Client: My starting design is an antibody Fv against a Tox-PL domain-containing protein from Paenibacillus.

Target: MHEKNPETIPDQNCTLCTIAGLHIPALTPYQVFEQTGYMDGPPHDSEAISAMLVTMKMSDGSYERFATLEEAERAMLQFGDNQKFCVGYASDQDVGHMVAAQKAMGGMYYYDFQNSTHAQLPTSTGYKFYVWPIYS

Starting design: VH: EVKLEESGAELVRPGASVTLSCAASGYTFTDSLLHWVKQPPVGGLEWIGTLHPRVGYTAYNQNFKGRATLTADKSSSTAYMELRSLTSEDSAVYYCTRRDDDPNSDYTSNAFAYWGQGTSVTVSS VL: DIQMTQSPSSLSASLGGKVTITCQSSQDNSFMYGWYQHKPGKGPRLLIHYFDRLEPDIPSRFSGSGSGRDYSFSISNLEPEDTATYYCLQRYRALRTFGAGTKLELK

This is the structural model for those sequences.
Amino acid sequence: MHEKNPETIPDQNCTLCTIAGLHIPALTPYQVFEQTGYMDGPPHDSEAISAMLVTMKMSDGSYERFATLEEAERAMLQFGDNQKFCVGYASDQDVGHMVAAQKAMGGMYYYDFQNSTHAQLPTSTGYKFYVWPIYS
Amino acid sequence: EVKLEESGAELVRPGASVTLSCAASGYTFTDSLLHWVKQPPVGGLEWIGTLHPRVGYTAYNQNFKGRATLTADKSSSTAYMELRSLTSEDSAVYYCTRRDDDPNSDYTSNAFAYWGQGTSVTVSS
Amino acid sequence: DIQMTQSPSSLSASLGGKVTITCQSSQDNSFMYGWYQHKPGKGPRLLIHYFDRLEPDIPSRFSGSGSGRDYSFSISNLEPEDTATYYCLQRYRALRTFGAGTKLELK
Repeated sequence: MHEKNPETIPDQNCTLCTIAGLHIPALTPYQVFEQTGYMDGPPHDSEAISAMLVTMKMSDGSYERFATLEEAERAMLQFGDNQKFCVGYASDQDVGHMVAAQKAMGGMYYYDFQNSTHAQLPTSTGYKFYVWPIYS
Repeated sequence: EVKLEESGAELVRPGASVTLSCAASGYTFTDSLLHWVKQPPVGGLEWIGTLHPRVGYTAYNQNFKGRATLTADKSSSTAYMELRSLTSEDSAVYYCTRRDDDPNSDYTSNAFAYWGQGTSVTVSS
Repeated sequence: DIQMTQSPSSLSASLGGKVTITCQSSQDNSFMYGWYQHKPGKGPRLLIHYFDRLEPDIPSRFSGSGSGRDYSFSISNLEPEDTATYYCLQRYRALRTFGAGTKLELK
């Protein structure tokens, strides 16, 4: 049997935390790690994230990539209220982060499940934004 | 540079099965969804199904569920569609298609950006 | 039942004119995956991704717009090469649904 408690700490992985928090019912990052085999990876590894979401039955793995937060938000605002997303962002100088997003009351709201706080996403140039719509 | 090369024309009898292929090059085959689309001689485009080659995920249009099977061979970067119980209504051109995922682009969408040349299937008695 | 209602089914228009084609999704929480041109003997061609983003090398006389469930596609300054059938495409969860198509003929 494979070791259940790897040296990596799943509670410190933004991707595992975000997927776990968006799952219905909610999971722990360790449960997502056990189901997907995902050990570690930066949030811009979009193909690994797509595979995890498909494995968790949360998405078909499709994502959109945007050069600005404004463009990403315009696309997400096309969805109906309460639609949820995984959003990853990174640049050449920043390995990046992953947060949950939700459309509500005509705006976009972001939550950081790794740090348990509301998030603000960067507006500076050089970032790319990766958006996965999540099944409800 | 992205290339989707489809198999050649098929002439088949009603009730038979056919397997069409789509050989991919110019990108990492396991990193992107691949879709199949039907173009009948009369009528419009119809999505058949989607395959994620990395994990074997598939989804199908209800009109083809139970008759179509999408598979992939990772070692040859080739996707396959088997279509069973053929009727004359299955006579059509069949395309494989995928998104643009150029890593140098400022954006990537899941629109069907790259298309194979199409495989003509004729079902006749 | 997922539907993408495309209107009209056919159009006849004059060179230099303008046409508008619409698509309406039957579902909230769907995503627009663009507008496509299809000519006999050729494969489909992506013109606009999302609802309003021109693909590279597509002339600016093609345009798209939309919000909610309602999407529009327009061609201005019509040229003879614009004779084709046009389709919208949406995604709802894992399902992709084309509109029924609009056949455009130039007089």

How does it sit?

Consultant: The structures and binding effects here are a model's predictions, plausible but unmeasured. Numbering runs sequentially along each chain. Binder residues carry HC or LC, for heavy or light chain, and the rest are the target's.

CDR-H3 lies along the strand from Tyr63 to Phe66, and CDR-H2 rests on helical Ala51 and Val54. The light chain covers Arg74 to Phe79 and pairs two arginines with Asp60.

Client: The first round is HC D106F. HC Asp106 forms a salt bridge with Lys128, and packs against and backbone-bonds to Ala67. What happens?

Consultant: Predicted binding is sharply reduced, with no reliable pose. Phenylalanine cannot pair with lysine, and its ring may crowd the loop.

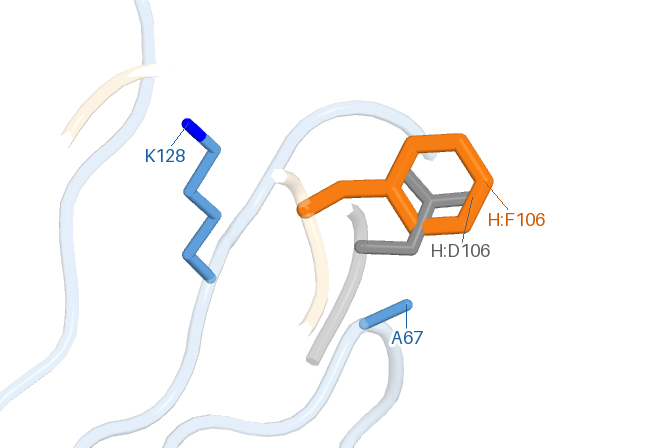
HC D106F near Ala67 and Lys128, with the old side chain gray, the new one orange and target residues blue. These views use one predicted model apiece and draw its polar contacts as dashes; some don't hold up in repeat predictions, and the text doesn't count them.

Client: And LC S30N + R91I? LC Ser30 grazes Phe79, while LC Arg91 pairs with Asp60.

Consultant: Predicted binding is reduced, and the placement becomes uncertain. Losing the charge pair is a plausible cause, though this round cannot separate the substitutions.

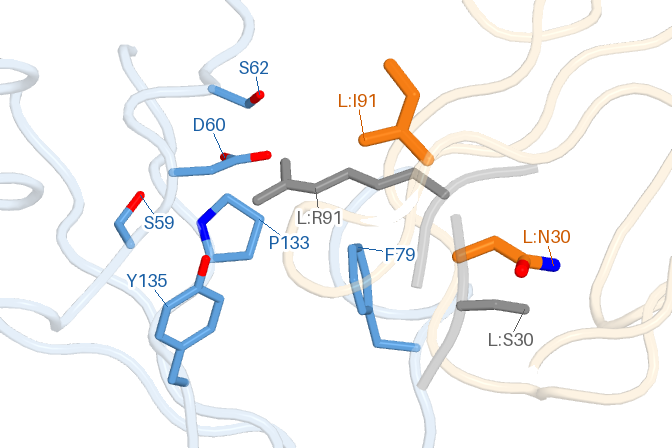
LC S30N + R91I near Asp60, Ser62, Phe79 and Pro133.

Client: What about HC D106Y, replacing that same partner of Ala67 and Lys128?

Consultant: Modelled binding is greatly reduced, again without a dependable pose. A hydroxyl apparently cannot stand in for the compact, charged carboxylate.

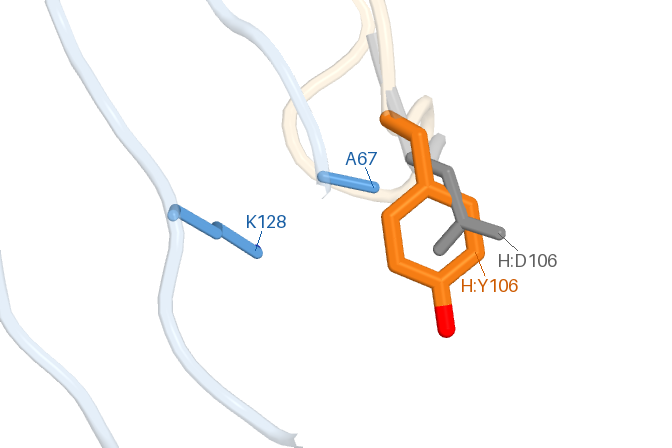
HC D106Y beside Ala67 and Lys128.

Client: Next is HC T108K + LC R93N. HC Thr108 packs against Arg65 and hydrogen-bonds to it, including backbone to backbone. LC Arg93 leans on Tyr135.

Consultant: Predicted binding is improved, making this the current lead. HC Lys108 keeps the backbone bond and packing despite the like charge, and LC Asn93 still meets Tyr135. New bonds from LC Asp28 to Gly80 and LC Asn29 to Ser136 may help, but neither substitution can take sole credit.

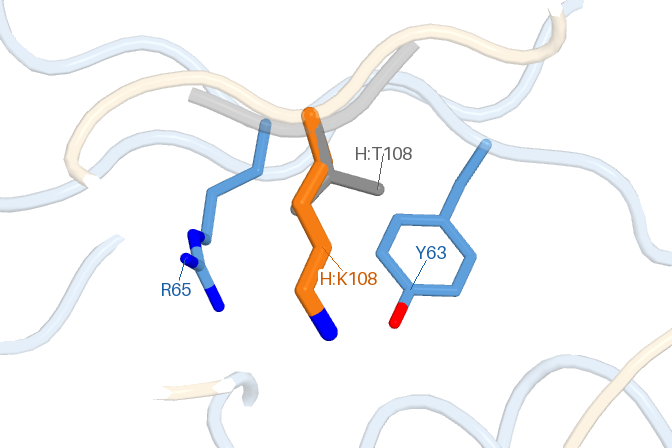
HC T108K beside Tyr63 and Arg65.

Client: Then HC K108L, where the lysine lies against positively charged Arg65?

Consultant: This becomes the current lead, with improved predicted binding. Leucine keeps the backbone bond and packs on both Tyr63 and Arg65, while HC Tyr107 gains contact with Glu64. It probably supplies nonpolar surface without the repulsion.

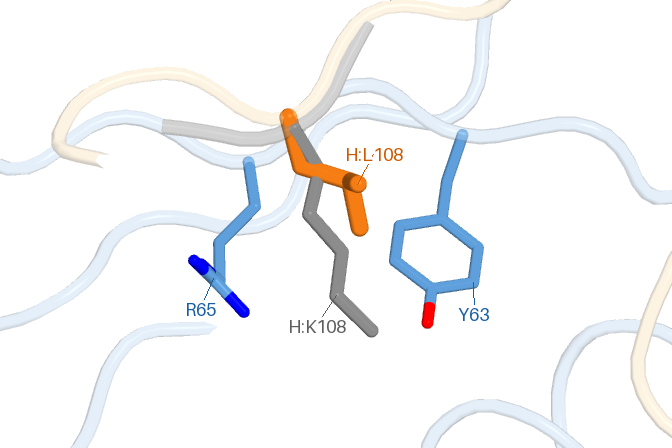
HC K108L against Tyr63 and Arg65.

Client: How about LC S30N alone, at the serine grazing Phe79?

Consultant: Predicted binding is essentially unchanged, so the lead stays. Asparagine only brushes Gln78 and Phe79. That points to LC R91I as the earlier liability, albeit in a different background.

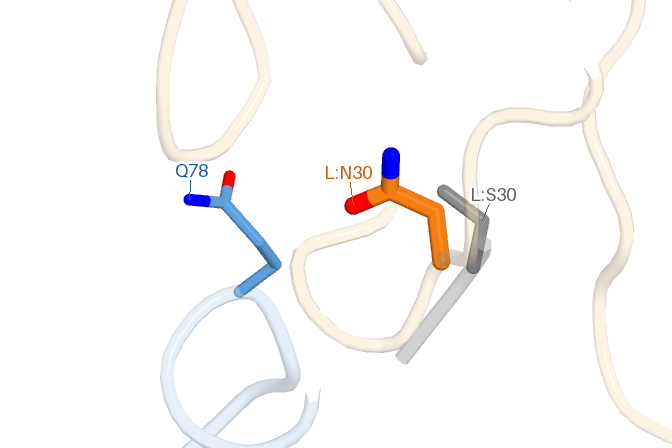
LC S30N near Gln78.

Client: And HC S105E? The serine's backbone bonds to Arg65.

Consultant: Expected binding is reduced. That bond survives, but no salt bridge forms, and contacts from HC Tyr107 to Glu64 and LC Asn29 to Gln83 disappear. A longer, charged side chain may unsettle the loop.

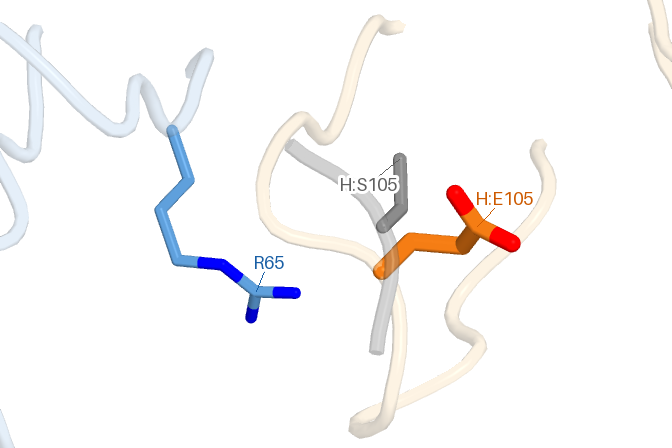
HC S105E beside Arg65.

Client: What of HC N110D? The asparagine hydrogen-bonds to Glu64 and the Tyr63 backbone.

Consultant: A large reduction in predicted binding follows. Aspartate keeps the Tyr63 bond and touches Ser62, but both it and HC Tyr107 lose Glu64. Repulsion between neighboring carboxylates is the likely reason.

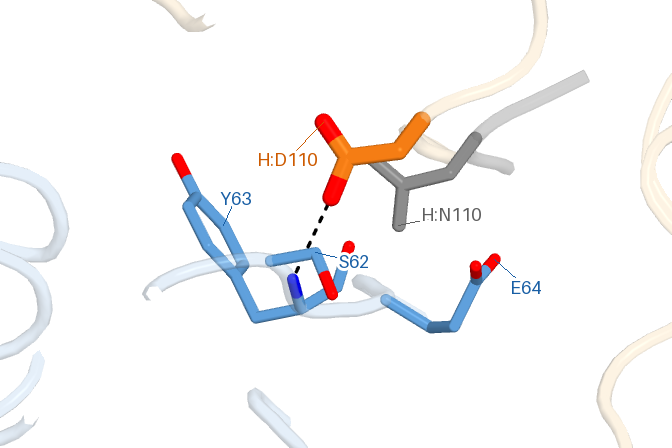
HC N110D near Ser62, Tyr63 and Glu64.

Client: And LC S30D, back at that glancing contact with Phe79?

Consultant: Predicted binding is reduced. Aspartate still hardly touches the target, while HC Tyr107 shifts from Glu64 to Glu71. Since asparagine is tolerated, I suspect the charge, though local contacts don't explain it.

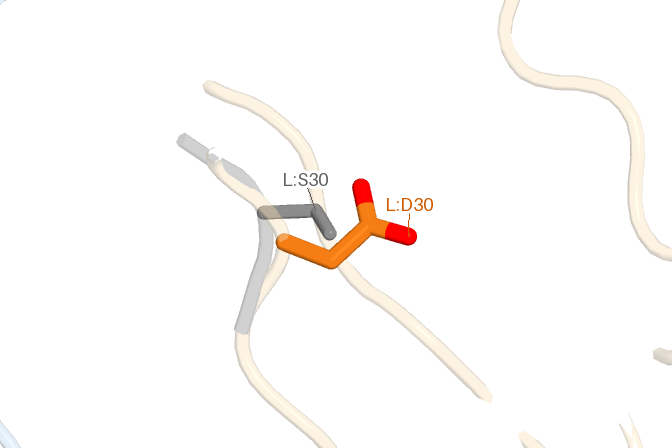
LC S30D, with no target residue close enough to be drawn.

Client: Consider HC L108Y + LC N93R. The leucine packs on Tyr63 and Arg65, and the asparagine touches Tyr135 and bonds to the Ser136 backbone.

Consultant: Modelled binding is sharply reduced, leaving no trustworthy pose. The starting design accommodates LC Arg93, so tyrosine's bulk is the stronger suspect, though it isn't isolated.

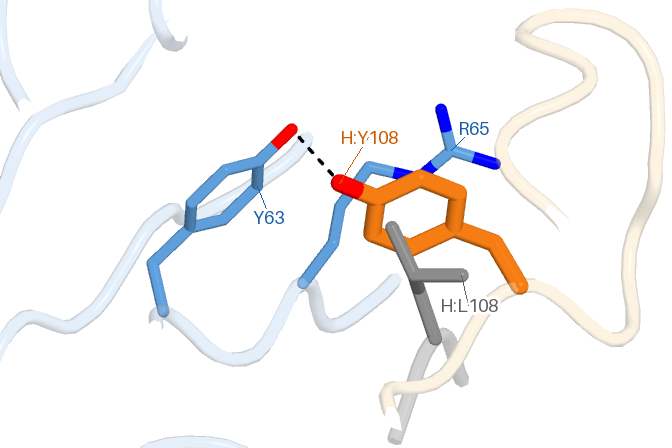
HC L108Y beside Tyr63 and Arg65.

Client: What about LC F31V + R91W? LC Phe31 packs on Glu64, Ala75 and Phe79, and LC Arg91 binds Asp60 and Ser62.

Consultant: The pair reduces predicted binding. Valine reaches only Phe79. Tryptophan hydrogen-bonds to Asp60 and packs on it, Phe79 and Pro133, but cannot form the salt bridge. Either loss could matter.

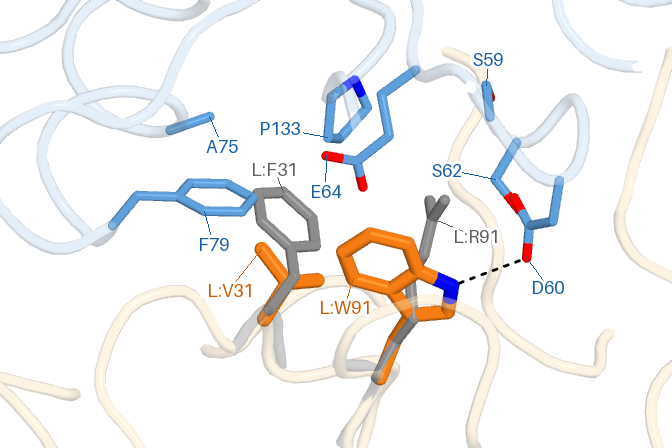
LC F31V + R91W near Asp60, Glu64, Ala75, Phe79 and Pro133.

Client: Now HC S32G + LC F31Y. HC Ser32 has no steady contact, and LC Phe31 has the packing just described.

Consultant: Predicted binding is improved, and both substitutions enter the current lead. The glycine backbone bonds to Glu47, which also gains a salt bridge from HC Arg99. Tyrosine keeps the ring's contacts, adds Gln78 and hydrogen-bonds to Glu64. Removing the serine side chain may let CDR-H1 settle closer, but either change could contribute.

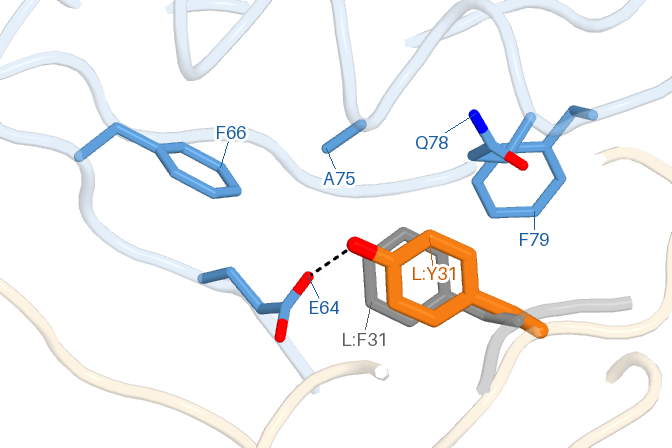
LC F31Y among Glu64, Phe66, Ala75, Gln78 and Phe79.

Client: And HC S105T + LC F51L? The serine backbone holds Arg65, and the phenylalanine lies on Arg74 and Gln78.

Consultant: There is no real change in predicted binding, and the lead stands. Threonine preserves the backbone bond and leucine keeps Gln78, so these conservative replacements seem tolerable.

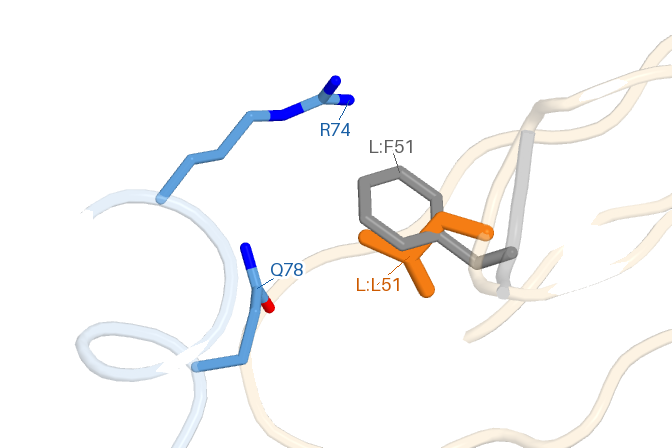
LC F51L beside Arg74 and Gln78.

Client: What about HC G32F + LC F51G, replacing the glycine bonded to Glu47 and that same ring on Arg74 and Gln78?

Consultant: Expected binding is greatly reduced, and no convincing pose emerges. One substitution may crowd Glu47 while the other strips packing from the helix. Their shares are unclear.

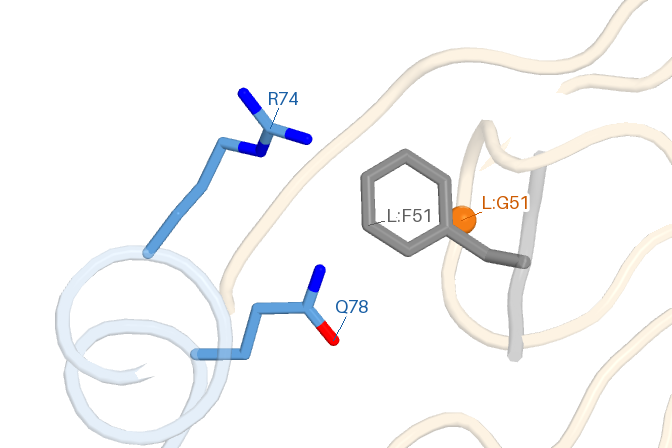
LC F51G near Arg74 and Gln78.

Client: And LC Y31A? The tyrosine bonds to Glu64 and packs on it, Ala75, Gln78 and Phe79.

Consultant: Predicted binding is about unchanged, and the lead keeps tyrosine. Alanine touches only Phe79, so the ring appears dispensable despite its contacts. This hints that HC S32G and LC R91W matter more in their respective pairs.

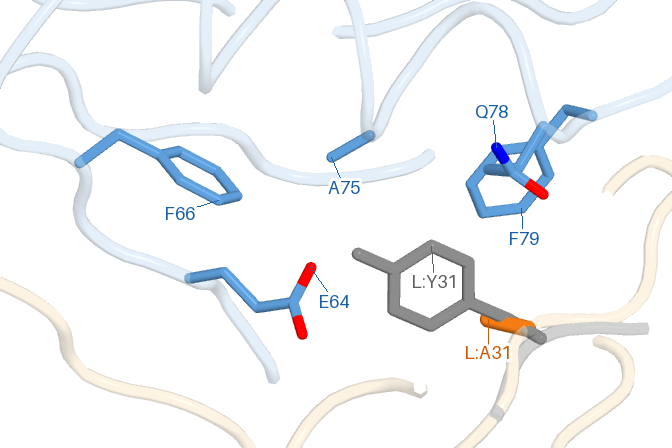
LC Y31A near Glu64, Ala75, Gln78 and Phe79.

Client: How about HC N110G + LC Y50N? HC Asn110 now bonds to the Tyr63 backbone. LC Tyr50 packs on Arg74 and Ala75 and bonds to the latter's backbone.

Consultant: Modelled binding holds level, so neither is kept. HC Gly110 and HC Ser109 bond to Glu64, and LC Asn50 to Gln78, perhaps compensating. Tolerance of glycine supports charge as the trouble with HC Asp110.

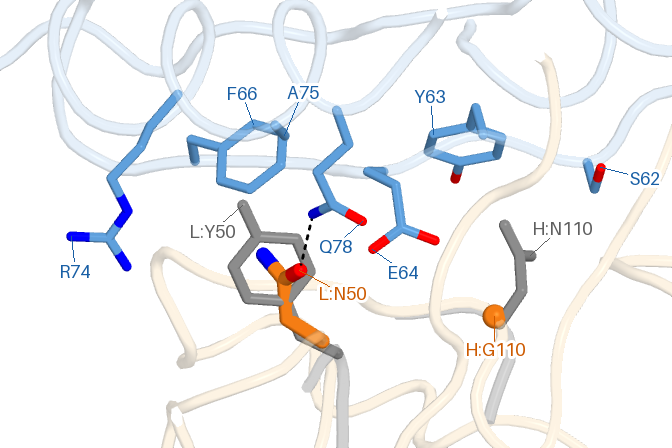
HC N110G + LC Y50N near Tyr63, Glu64, Arg74, Ala75 and Gln78.

Client: And HC G32I alone, at the backbone contact with Glu47?

Consultant: Predicted binding is sharply reduced. Isoleucine makes no steady contact, and LC Tyr50 moves from Ala75 toward Glu64 and Phe66. Bulk here probably disturbs the fit, consistent with the phenylalanine result.

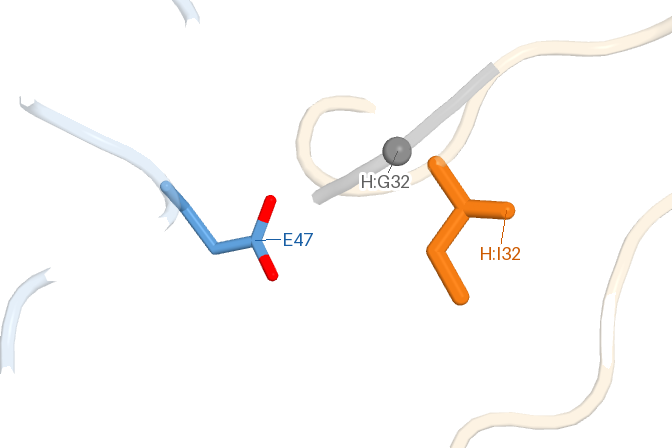
HC G32I near Glu47.

Client: Which design comes out best overall?

Consultant: The one carrying HC S32G + T108L and LC F31Y + R93N. Its modelled interface is confident, and predicted binding is greatly improved over the start.

Final design: VH: EVKLEESGAELVRPGASVTLSCAASGYTFTDGLLHWVKQPPVGGLEWIGTLHPRVGYTAYNQNFKGRATLTADKSSSTAYMELRSLTSEDSAVYYCTRRDDDPNSDYLSNAFAYWGQGTSVTVSS VL: DIQMTQSPSSLSASLGGKVTITCQSSQDNSYMYGWYQHKPGKGPRLLIHYFDRLEPDIPSRFSGSGSGRDYSFSISNLEPEDTATYYCLQRYNALRTFGAGTKLELK

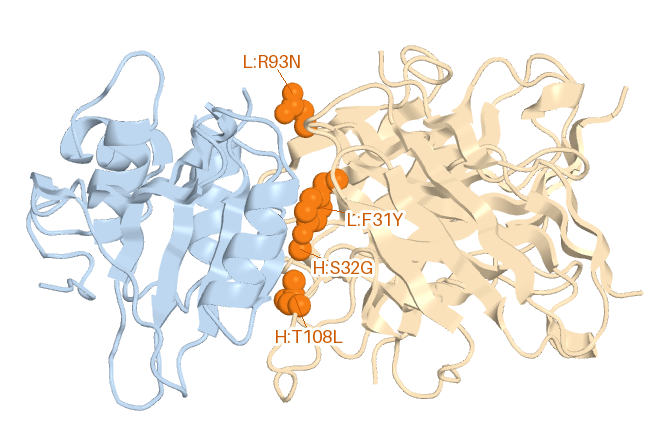
The final complex, with the target pale blue, the binder pale orange and side chains that differ from the start as orange spheres.

Client: So what does this target want from a binder?

Consultant: The predictions favor CDR-H3 backbone bonds to Arg65, a medium nonpolar side chain like HC Leu108 against Tyr63 and Arg65, and HC Asp106 paired with Lys128. They favor glycine at HC 32 beside Glu47, and arginines near Asp60. LC Arg91 seems worth retaining, although in the final model it packs on Pro133 while LC Arg96 supplies the salt bridge.

LC 31 and 50 appear forgiving, and leucine can serve at LC 51. The predictions argue against aromatics at HC 106 and probably HC 108, bulk at HC 32, and new acidic side chains at HC 105, HC 110 or LC 30.